# A nanobody interface with ribosomal protein uS19

This site on small ribosomal subunit protein uS19 poses a problem of mixed chemistry. Small hydrophobic side chains lie among amides and charged groups, so a binder must cover the nonpolar surface while leaving polar atoms with partners or access to water. All structures and binding effects described here come from computation, and none has been measured.

Target sequence: MSRSVKKPPFCAPHVLRLANRVIASNRTSVVINIHSRSSVILNKFVGLTFGVYNGKTYVPVKVTDNIVGRKFGEFSPTRRFLGHAGDKKVSRKG

Starting nanobody: QVQLQESGGGLVQAGGSLRLSCTTSGRTFSVLFISWFRQAPGEEREFVGAIEWNDGDPYYADSVKGRFTISRDNAKNTFYLQMNSLKTEDTAVYYCAARVLLLGLRPSLVFYWGQGTQVTVSS

The predicted pose of the binder on its target:
Amino acid sequence: MSRSVKKPPFCAPHVLRLANRVIASNRTSVVINIHSRSSVILNKFVGLTFGVYNGKTYVPVKVTDNIVGRKFGEFSPTRRFLGHAGDKKVSRKG
Amino acid sequence: QVQLQESGGGLVQAGGSLRLSCTTSGRTFSVLFISWFRQAPGEEREFVGAIEWNDGDPYYADSVKGRFTISRDNAKNTFYLQMNSLKTEDTAVYYCAARVLLLGLRPSLVFYWGQGTQVTVSS
Repeated sequence: MSRSVKKPPFCAPHVLRLANRVIASNRTSVVINIHSRSSVILNKFVGLTFGVYNGKTYVPVKVTDNIVGRKFGEFSPTRRFLGHAGDKKVSRKG
Repeated sequence: QVQLQESGGGLVQAGGSLRLSCTTSGRTFSVLFISWFRQAPGEEREFVGAIEWNDGDPYYADSVKGRFTISRDNAKNTFYLQMNSLKTEDTAVYYCAARVLLLGLRPSLVFYWGQGTQVTVSS
């Protein structure tokens, strides 16, 4: 199944503005810090690196062609105790 | 592919004005921006400003804000760099470039460059 969307993808205006400025000036080595986790990763972002805020830190996400069409938030987890927080696997501690 | 040709360079006195033109031709449907860069002898190429291909929303480097203006003609195939209040440090070869998103097996961003036009600002 193709990962292409059938309707216009959402991308927050501030993400577009920041990315466009980097693209137009060829400063593609700059990490672009964003807060919009719901913005869709666009084709023109390939080769750029975004710092995606997760409530605590900016997680670096290098855009490659295989993640275009997904949302930035998928790559910047907000879950606590990320380790291997499985079912009841012994670690009862929170 | 898109092709670009700059014109309008020359010798001008400090405090003067000059307008550069960038004529585009060829395949333009994937152009995102027309960007202006400049390069003085012995220096790296420096971003000057850019205008979005579709909506004409310009961006400028801090060193030229308030003095330079980028615009587009009604036929949408010529872009202008209006340079006012010129200073000797504005002396450089000025390039226009098209920022293009190539779609294919892998999306990629490339520049296509003009040949450049010399601007010399004398004191």

Numbering is sequential along each chain, not by an antibody scheme. Replacements are always in the binder, and each step begins from the running best.

At the start, binder F33, S35, F37 and F47 lie along target N20, I23, A24 and S25, where a helix gives way to a loop. The binder's third antigen-binding loop, CDR3, meets target I23 and N26 and extends to target N43, K44 and D65.

## CDR3 and CDR1 around target I23

Step 1 combines P107→N, L109→E and F111→T and is inferior by the score. The original CDR3 residues rest against target N43, I23 and N26, respectively, and polar substitutes probably cover them less well. The variant cannot be placed reliably on the target, so its contacts are unknown.

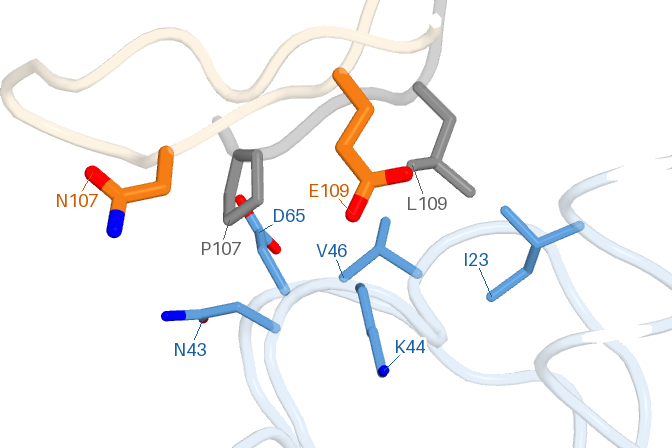
L109→E and P107→N overlaid on the earlier pose near target I23 and N43, with old side chains gray, new ones orange and target residues blue. Dashes in these pictures mark polar contacts in a single prediction; the text counts only contacts that most of the models share.

Step 2, with L32→H, R99→N and L101→Y, is predicted to impair binding greatly. Both leucines originally touch target K44, while binder R99 hydrogen-bonds to target N26 and the backbone of target I23. Asparagine may lack the reach for those bonds, though no dependable structure confirms this.

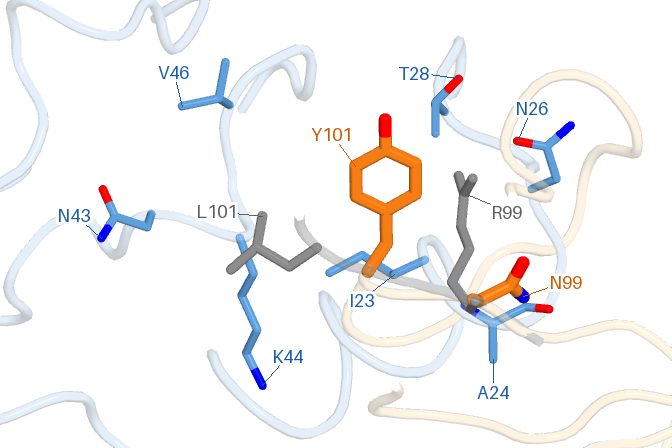
L101→Y and R99→N on the earlier pose, near target I23, N26 and K44.

Step 3 makes L109→V alone and is far inferior by the score. Leucine lies against target I23, whereas the valine variant has no clear placement. Valine is also hydrophobic, but it is shorter and branches closer to the backbone, which suggests that reach and shape matter here.

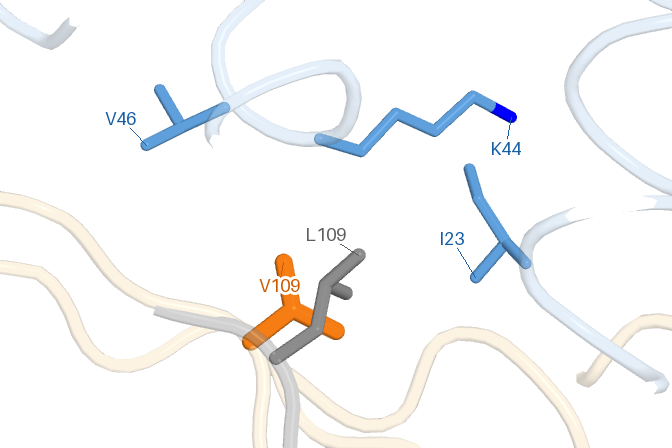
L109→V beside target I23, K44 and V46.

In step 4, F33→L, L103→N and L109→D are predicted to impair binding severely. Binder F33 spans target N20, I23 and A24, and binder L103 meets target N43. The new geometry is uncertain, but losing the ring or bringing a carboxylate near target I23 could each be costly.

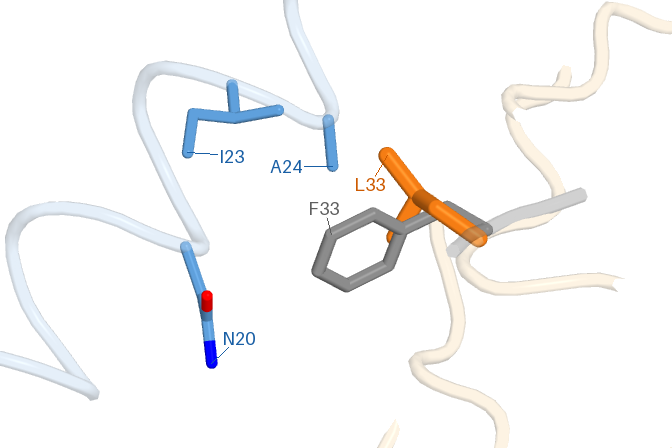
F33→L on the earlier pose, with target N20, I23 and A24.

Step 5 introduces S35→F, R99→I and P107→H and is much inferior by the score. Binder S35 and R99 hydrogen-bond to the target backbone at A24 and I23. Neither substitute side chain can do that, a plausible cause, although the new contacts are unresolved.

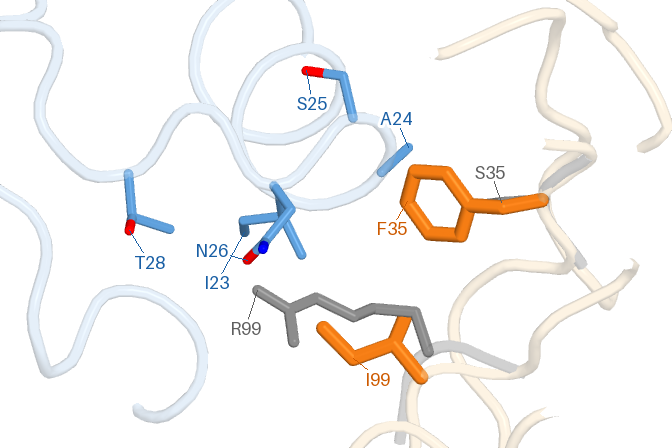
R99→I and S35→F on the earlier pose, near target I23, A24 and S25.

## The flanks at target N43 and N20

Step 6, comprising L101→E, L103→S and F111→Q, is predicted to impair binding strongly. The leucines cover target N43, and the phenylalanine covers target N26. Polar residues also offer surface for packing, and any attraction between glutamate and target K44 seems not to compensate. No reliable complex emerges.

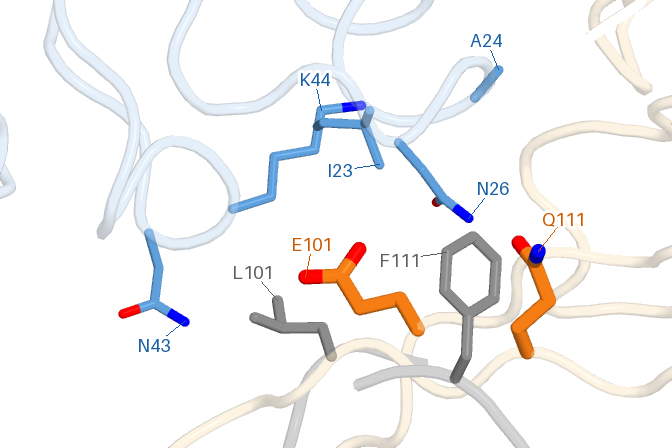
F111→Q and L101→E with target N26, N43 and K44.

With F33→V, Y59→Q and L103→I, step 7 is far inferior by the score. The aromatic rings against target N20 disappear, and the side chain at target N43 changes shape. Reduced coverage may be responsible, but the variant's placement is uncertain.

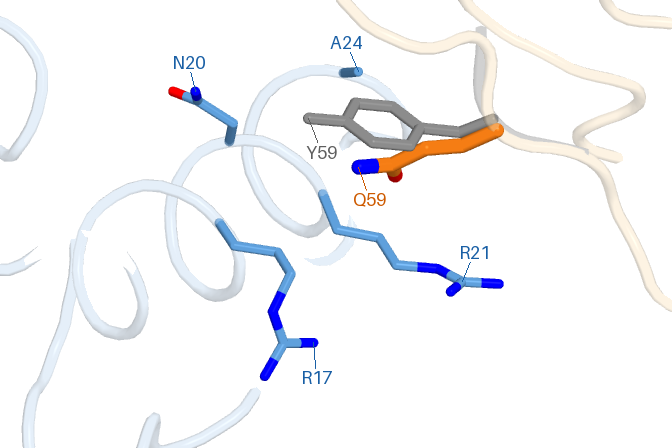
Y59→Q on the earlier pose, near target R17, N20 and R21.

Step 8 makes E52→A, P107→N and L109→G and is predicted to impair binding greatly. Binder E52 only grazes target N20, whereas glycine removes the whole side chain facing target I23. That loss fits step 3, though it is not isolated here and no trustworthy arrangement results.

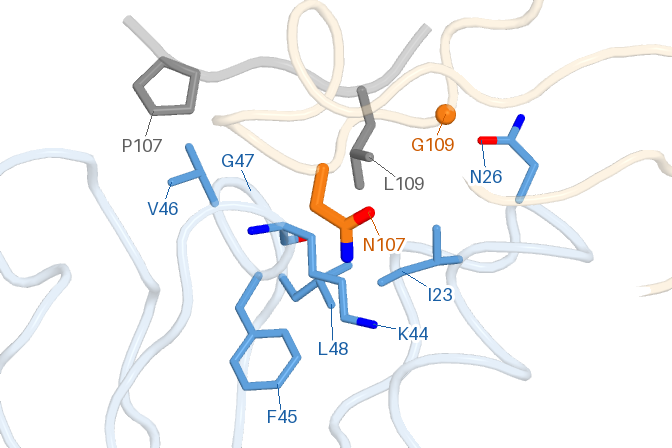
P107→N and L109→G on the earlier pose, near target I23, K44 and V46.

## CDR3 near target D65 and the central contacts

Step 9 makes P107→F alone and is superior by the score. Proline touches target N43. Phenylalanine keeps that contact and reaches target V46 and V68, while its backbone hydrogen-bonds to target D65. The ring plausibly suits these valines, and replacing proline frees a backbone NH, so either feature could help. This variant becomes the running best.

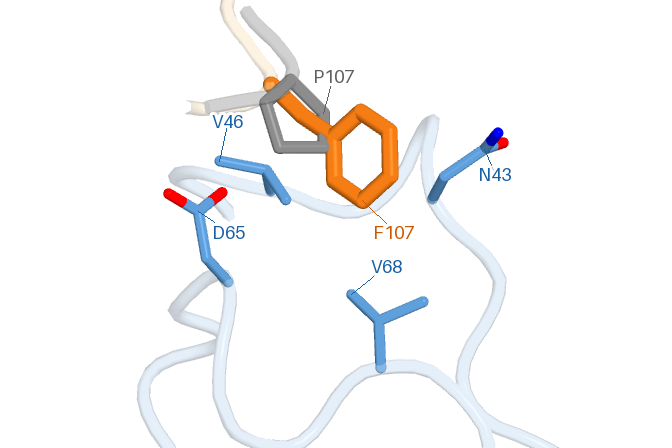
P107→F among target N43, V46, D65 and V68.

Step 10, with F33→S, R99→L and F111→M, is predicted to impair binding severely. It removes the rings over target A24 and N26, along with arginine's hydrogen-bonding group. Leucine might still touch target I23 but could not bond to its backbone in the same way. The actual contacts remain unknown.

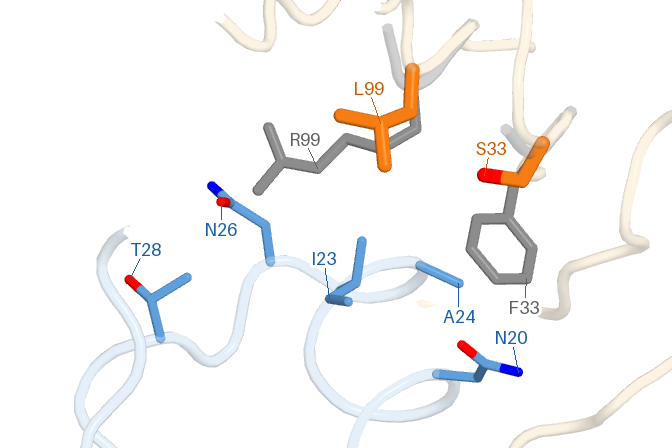
R99→L and F33→S on the earlier pose, near target N20, I23 and N26.

In step 11, R99→Y, R106→K and F111→H are far inferior by the score. Binder R106 forms a salt bridge with target D65, and lysine preserves the charge. The changes around target I23 and N26 are chemically larger, but without a credible structure the cost cannot be assigned.

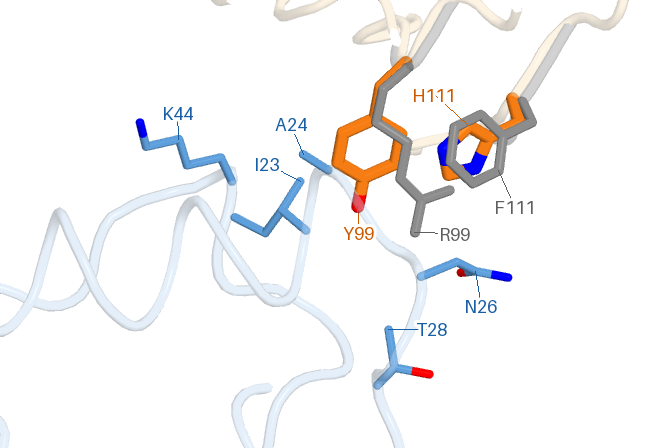
R99→Y and F111→H on the earlier pose, beside target I23 and N26.

Step 12 joins Y59→H, L105→Y and F111→R and is predicted to impair binding strongly. In the running best, Y59 lies against target N20 and R21 and hydrogen-bonds to the former, while L105 skims target D65. Histidine may fall short, and arginine may cover target N26 poorly, though the new arrangement is unresolved.

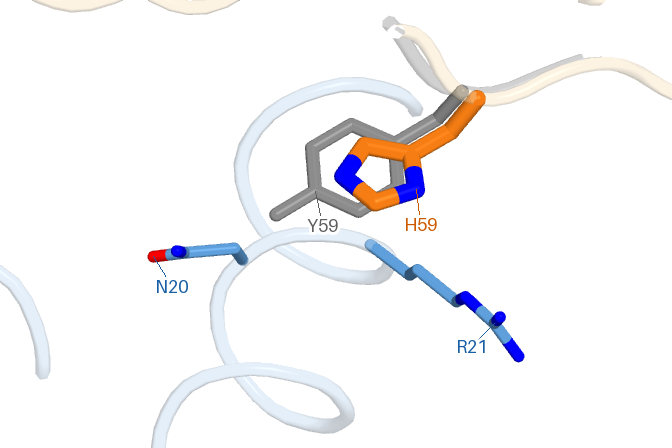
Y59→H on the earlier pose, with target N20 and R21.

Step 13, with A50→P, E52→R and L109→H, is much inferior by the score. Beforehand, binder A50 brushes target A24 and binder E52 hydrogen-bonds to target N20. Proline could distort the strand, and histidine may suit target I23 poorly, but there is no dependable complex to inspect.

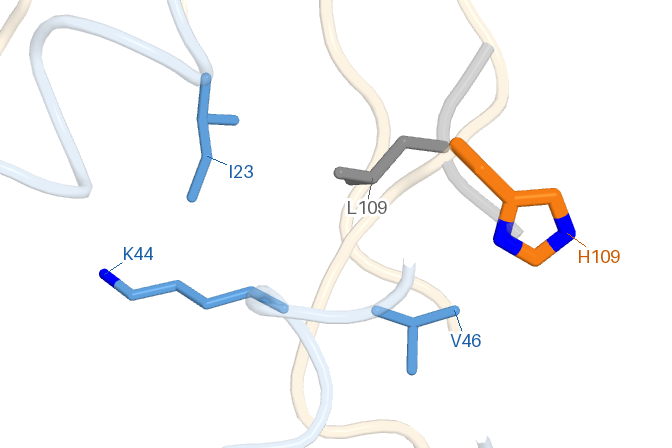
L109→H on the earlier pose, near target I23, K44 and V46.

## The CDR3 and CDR2 edges

Step 14 combines L105→R, F107→S and S108→R and is predicted to improve binding. Serine gives up packing with target N43 and V68 but retains target V46 and the backbone bond to target D65, adding a side-chain hydrogen bond to that aspartate. A hydroxyl thus appears a workable alternative to the ring. Binder R105 and R108 only graze target D65 and V46, respectively.

Elsewhere, binder R99 trades its bond to target N26 for one to the backbone of target S25. Binder F37 and F111 gain packing on that loop, and binder L32 eases away from target K44. No replacement earns sole credit, and all pass into the running best.

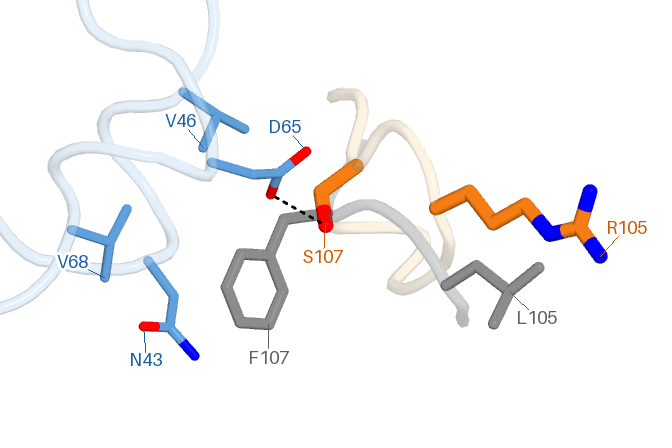
F107→S and L105→R with target N43, V46, D65 and V68.

Step 15 introduces E52→K, P58→L and R106→Q and is superior by the score. Proline has no steady contact, but the L58 backbone hydrogen-bonds to target R17. Binder D57 gains a salt bridge to that arginine, and binder Y59 regains its bond to target N20, suggesting a better-seated CDR2.

Binder position 106 stays marginal at target D65. Position 52 goes from grazing target N20 to holding a positive charge near target K44, which does not explain a gain. All three replacements carry forward.

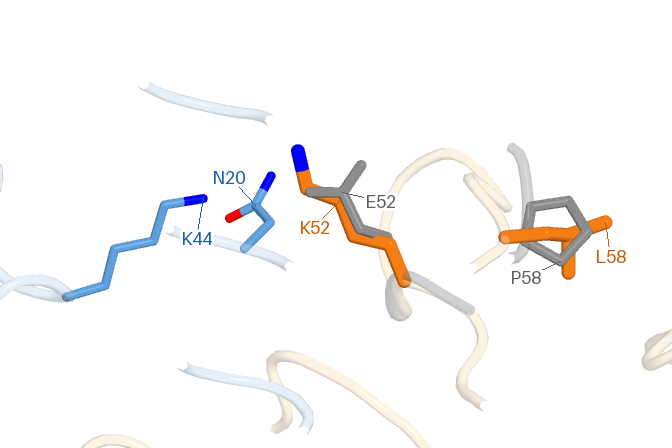
E52→K and P58→L with target N20 and K44.

Step 16, R108→S alone, is essentially level by the score. Either side chain only brushes target V46, so arginine appears to contribute little here. The running best keeps R108.

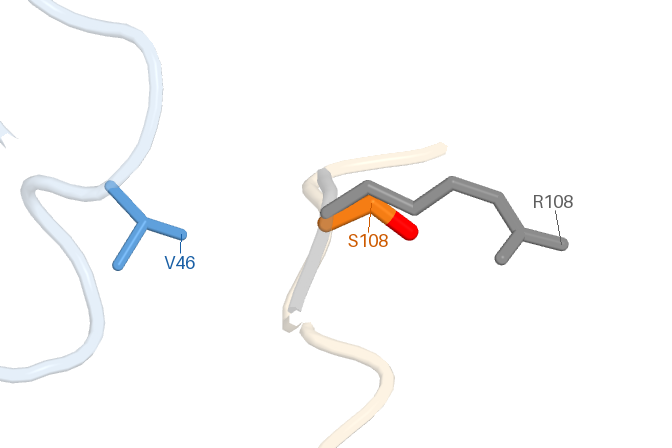
R108→S beside target V46.

In step 17, L32→I, K52→A and L58→E are predicted to impair binding. Isoleucine sits more firmly against target K44, and alanine removes the nearby like charge. However, binder E58 lacks the backbone bond to target R17, and binder D57 loses its salt bridge. Those losses probably outweigh the apparent gains.

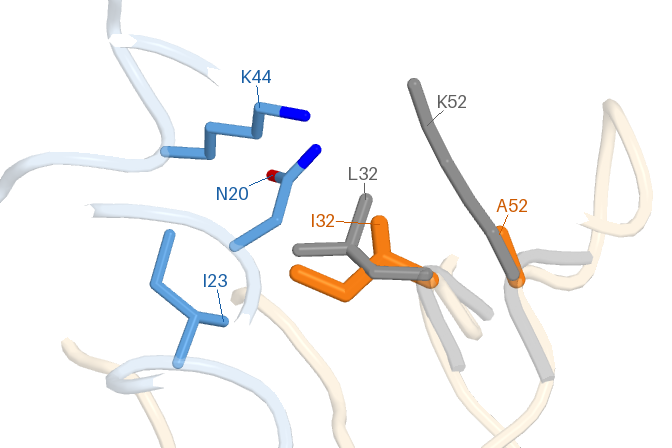
L32→I and K52→A near target N20, I23 and K44.

Step 18 makes Y59→K, R99→M and S107→F and is far inferior by the score. Lysine puts a positive charge where tyrosine lies against target R17 and R21, and methionine cannot reproduce arginine's bonds to the target backbone. The new contacts are unknown, but phenylalanine is favorable in step 9, making the other replacements likelier causes.

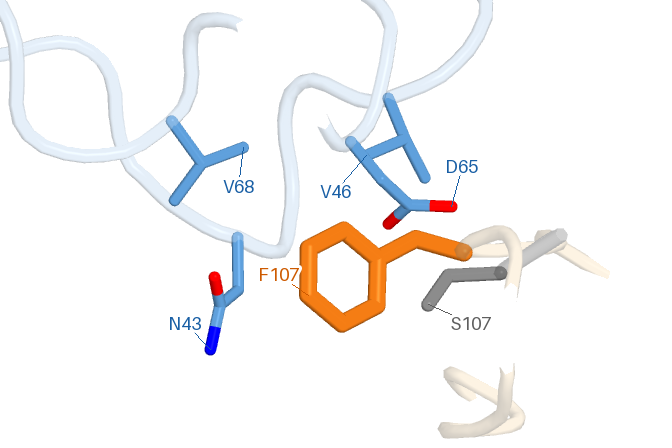
S107→F on the earlier pose, among target N43, V46, D65 and V68.

Step 19, with D57→W, S107→T and F111→L, is predicted to impair binding. Threonine keeps serine's contacts and adds target N43, while binder L32 and L109 gain packing against target K44. However, tryptophan forfeits the salt bridge to target R17, and binder L111 no longer reaches target S25. Binder Y59 and R99 also lose their hydrogen bonds to target N20 and I23, respectively. The added packing seems too little to compensate.

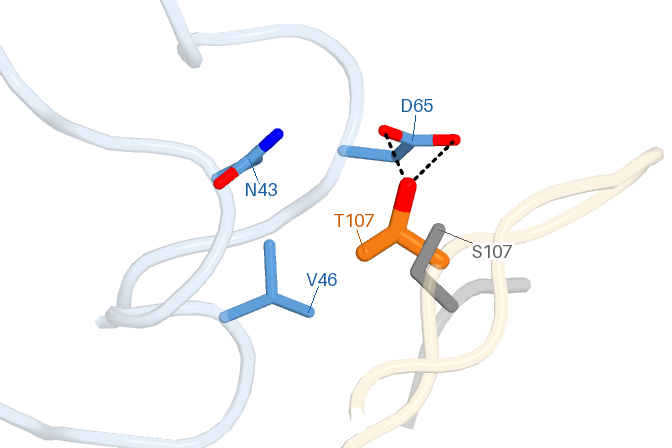
S107→T with target N43, V46 and D65.

## The whole interface

The overall best is the design from step 15, far superior to the start by the score. Relative to the start, it carries E52→K, P58→L, L105→R, R106→Q, P107→S and S108→R, and its interface is predicted with confidence.

Final sequence: QVQLQESGGGLVQAGGSLRLSCTTSGRTFSVLFISWFRQAPGEEREFVGAIKWNDGDLYYADSVKGRFTISRDNAKNTFYLQMNSLKTEDTAVYYCAARVLLLGRQSRLVFYWGQGTQVTVSS

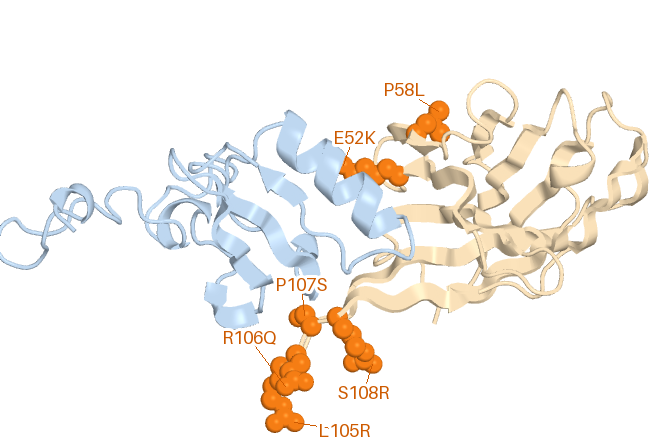
The final complex, with the target pale blue, the binder pale orange and side chains that differ from the start as orange spheres.

At the center, the predictions favor leucine at binder 109 against target I23, where even valine is costly. They also favor aromatic rings at binder 33 and 111, leucine at 101, and S35 and R99 as partners for the target backbone, although that evidence comes from combined replacements. Framework F37 and F47 add packing but are never varied.

At the edges, the predictions favor an acidic binder residue 57 and a backbone bond from 58 toward target R17, with tyrosine at 59 along the same helix. Binder 107 does well with a backbone that can bond to target D65, paired with either a ring for the nearby valines or a small hydroxyl for the aspartate. Binder 108 accepts arginine or serine.

The predictions argue against shortening the central hydrophobic side chains or making them polar, removing binder R99, and trading the bonds to target R17 for extra packing elsewhere.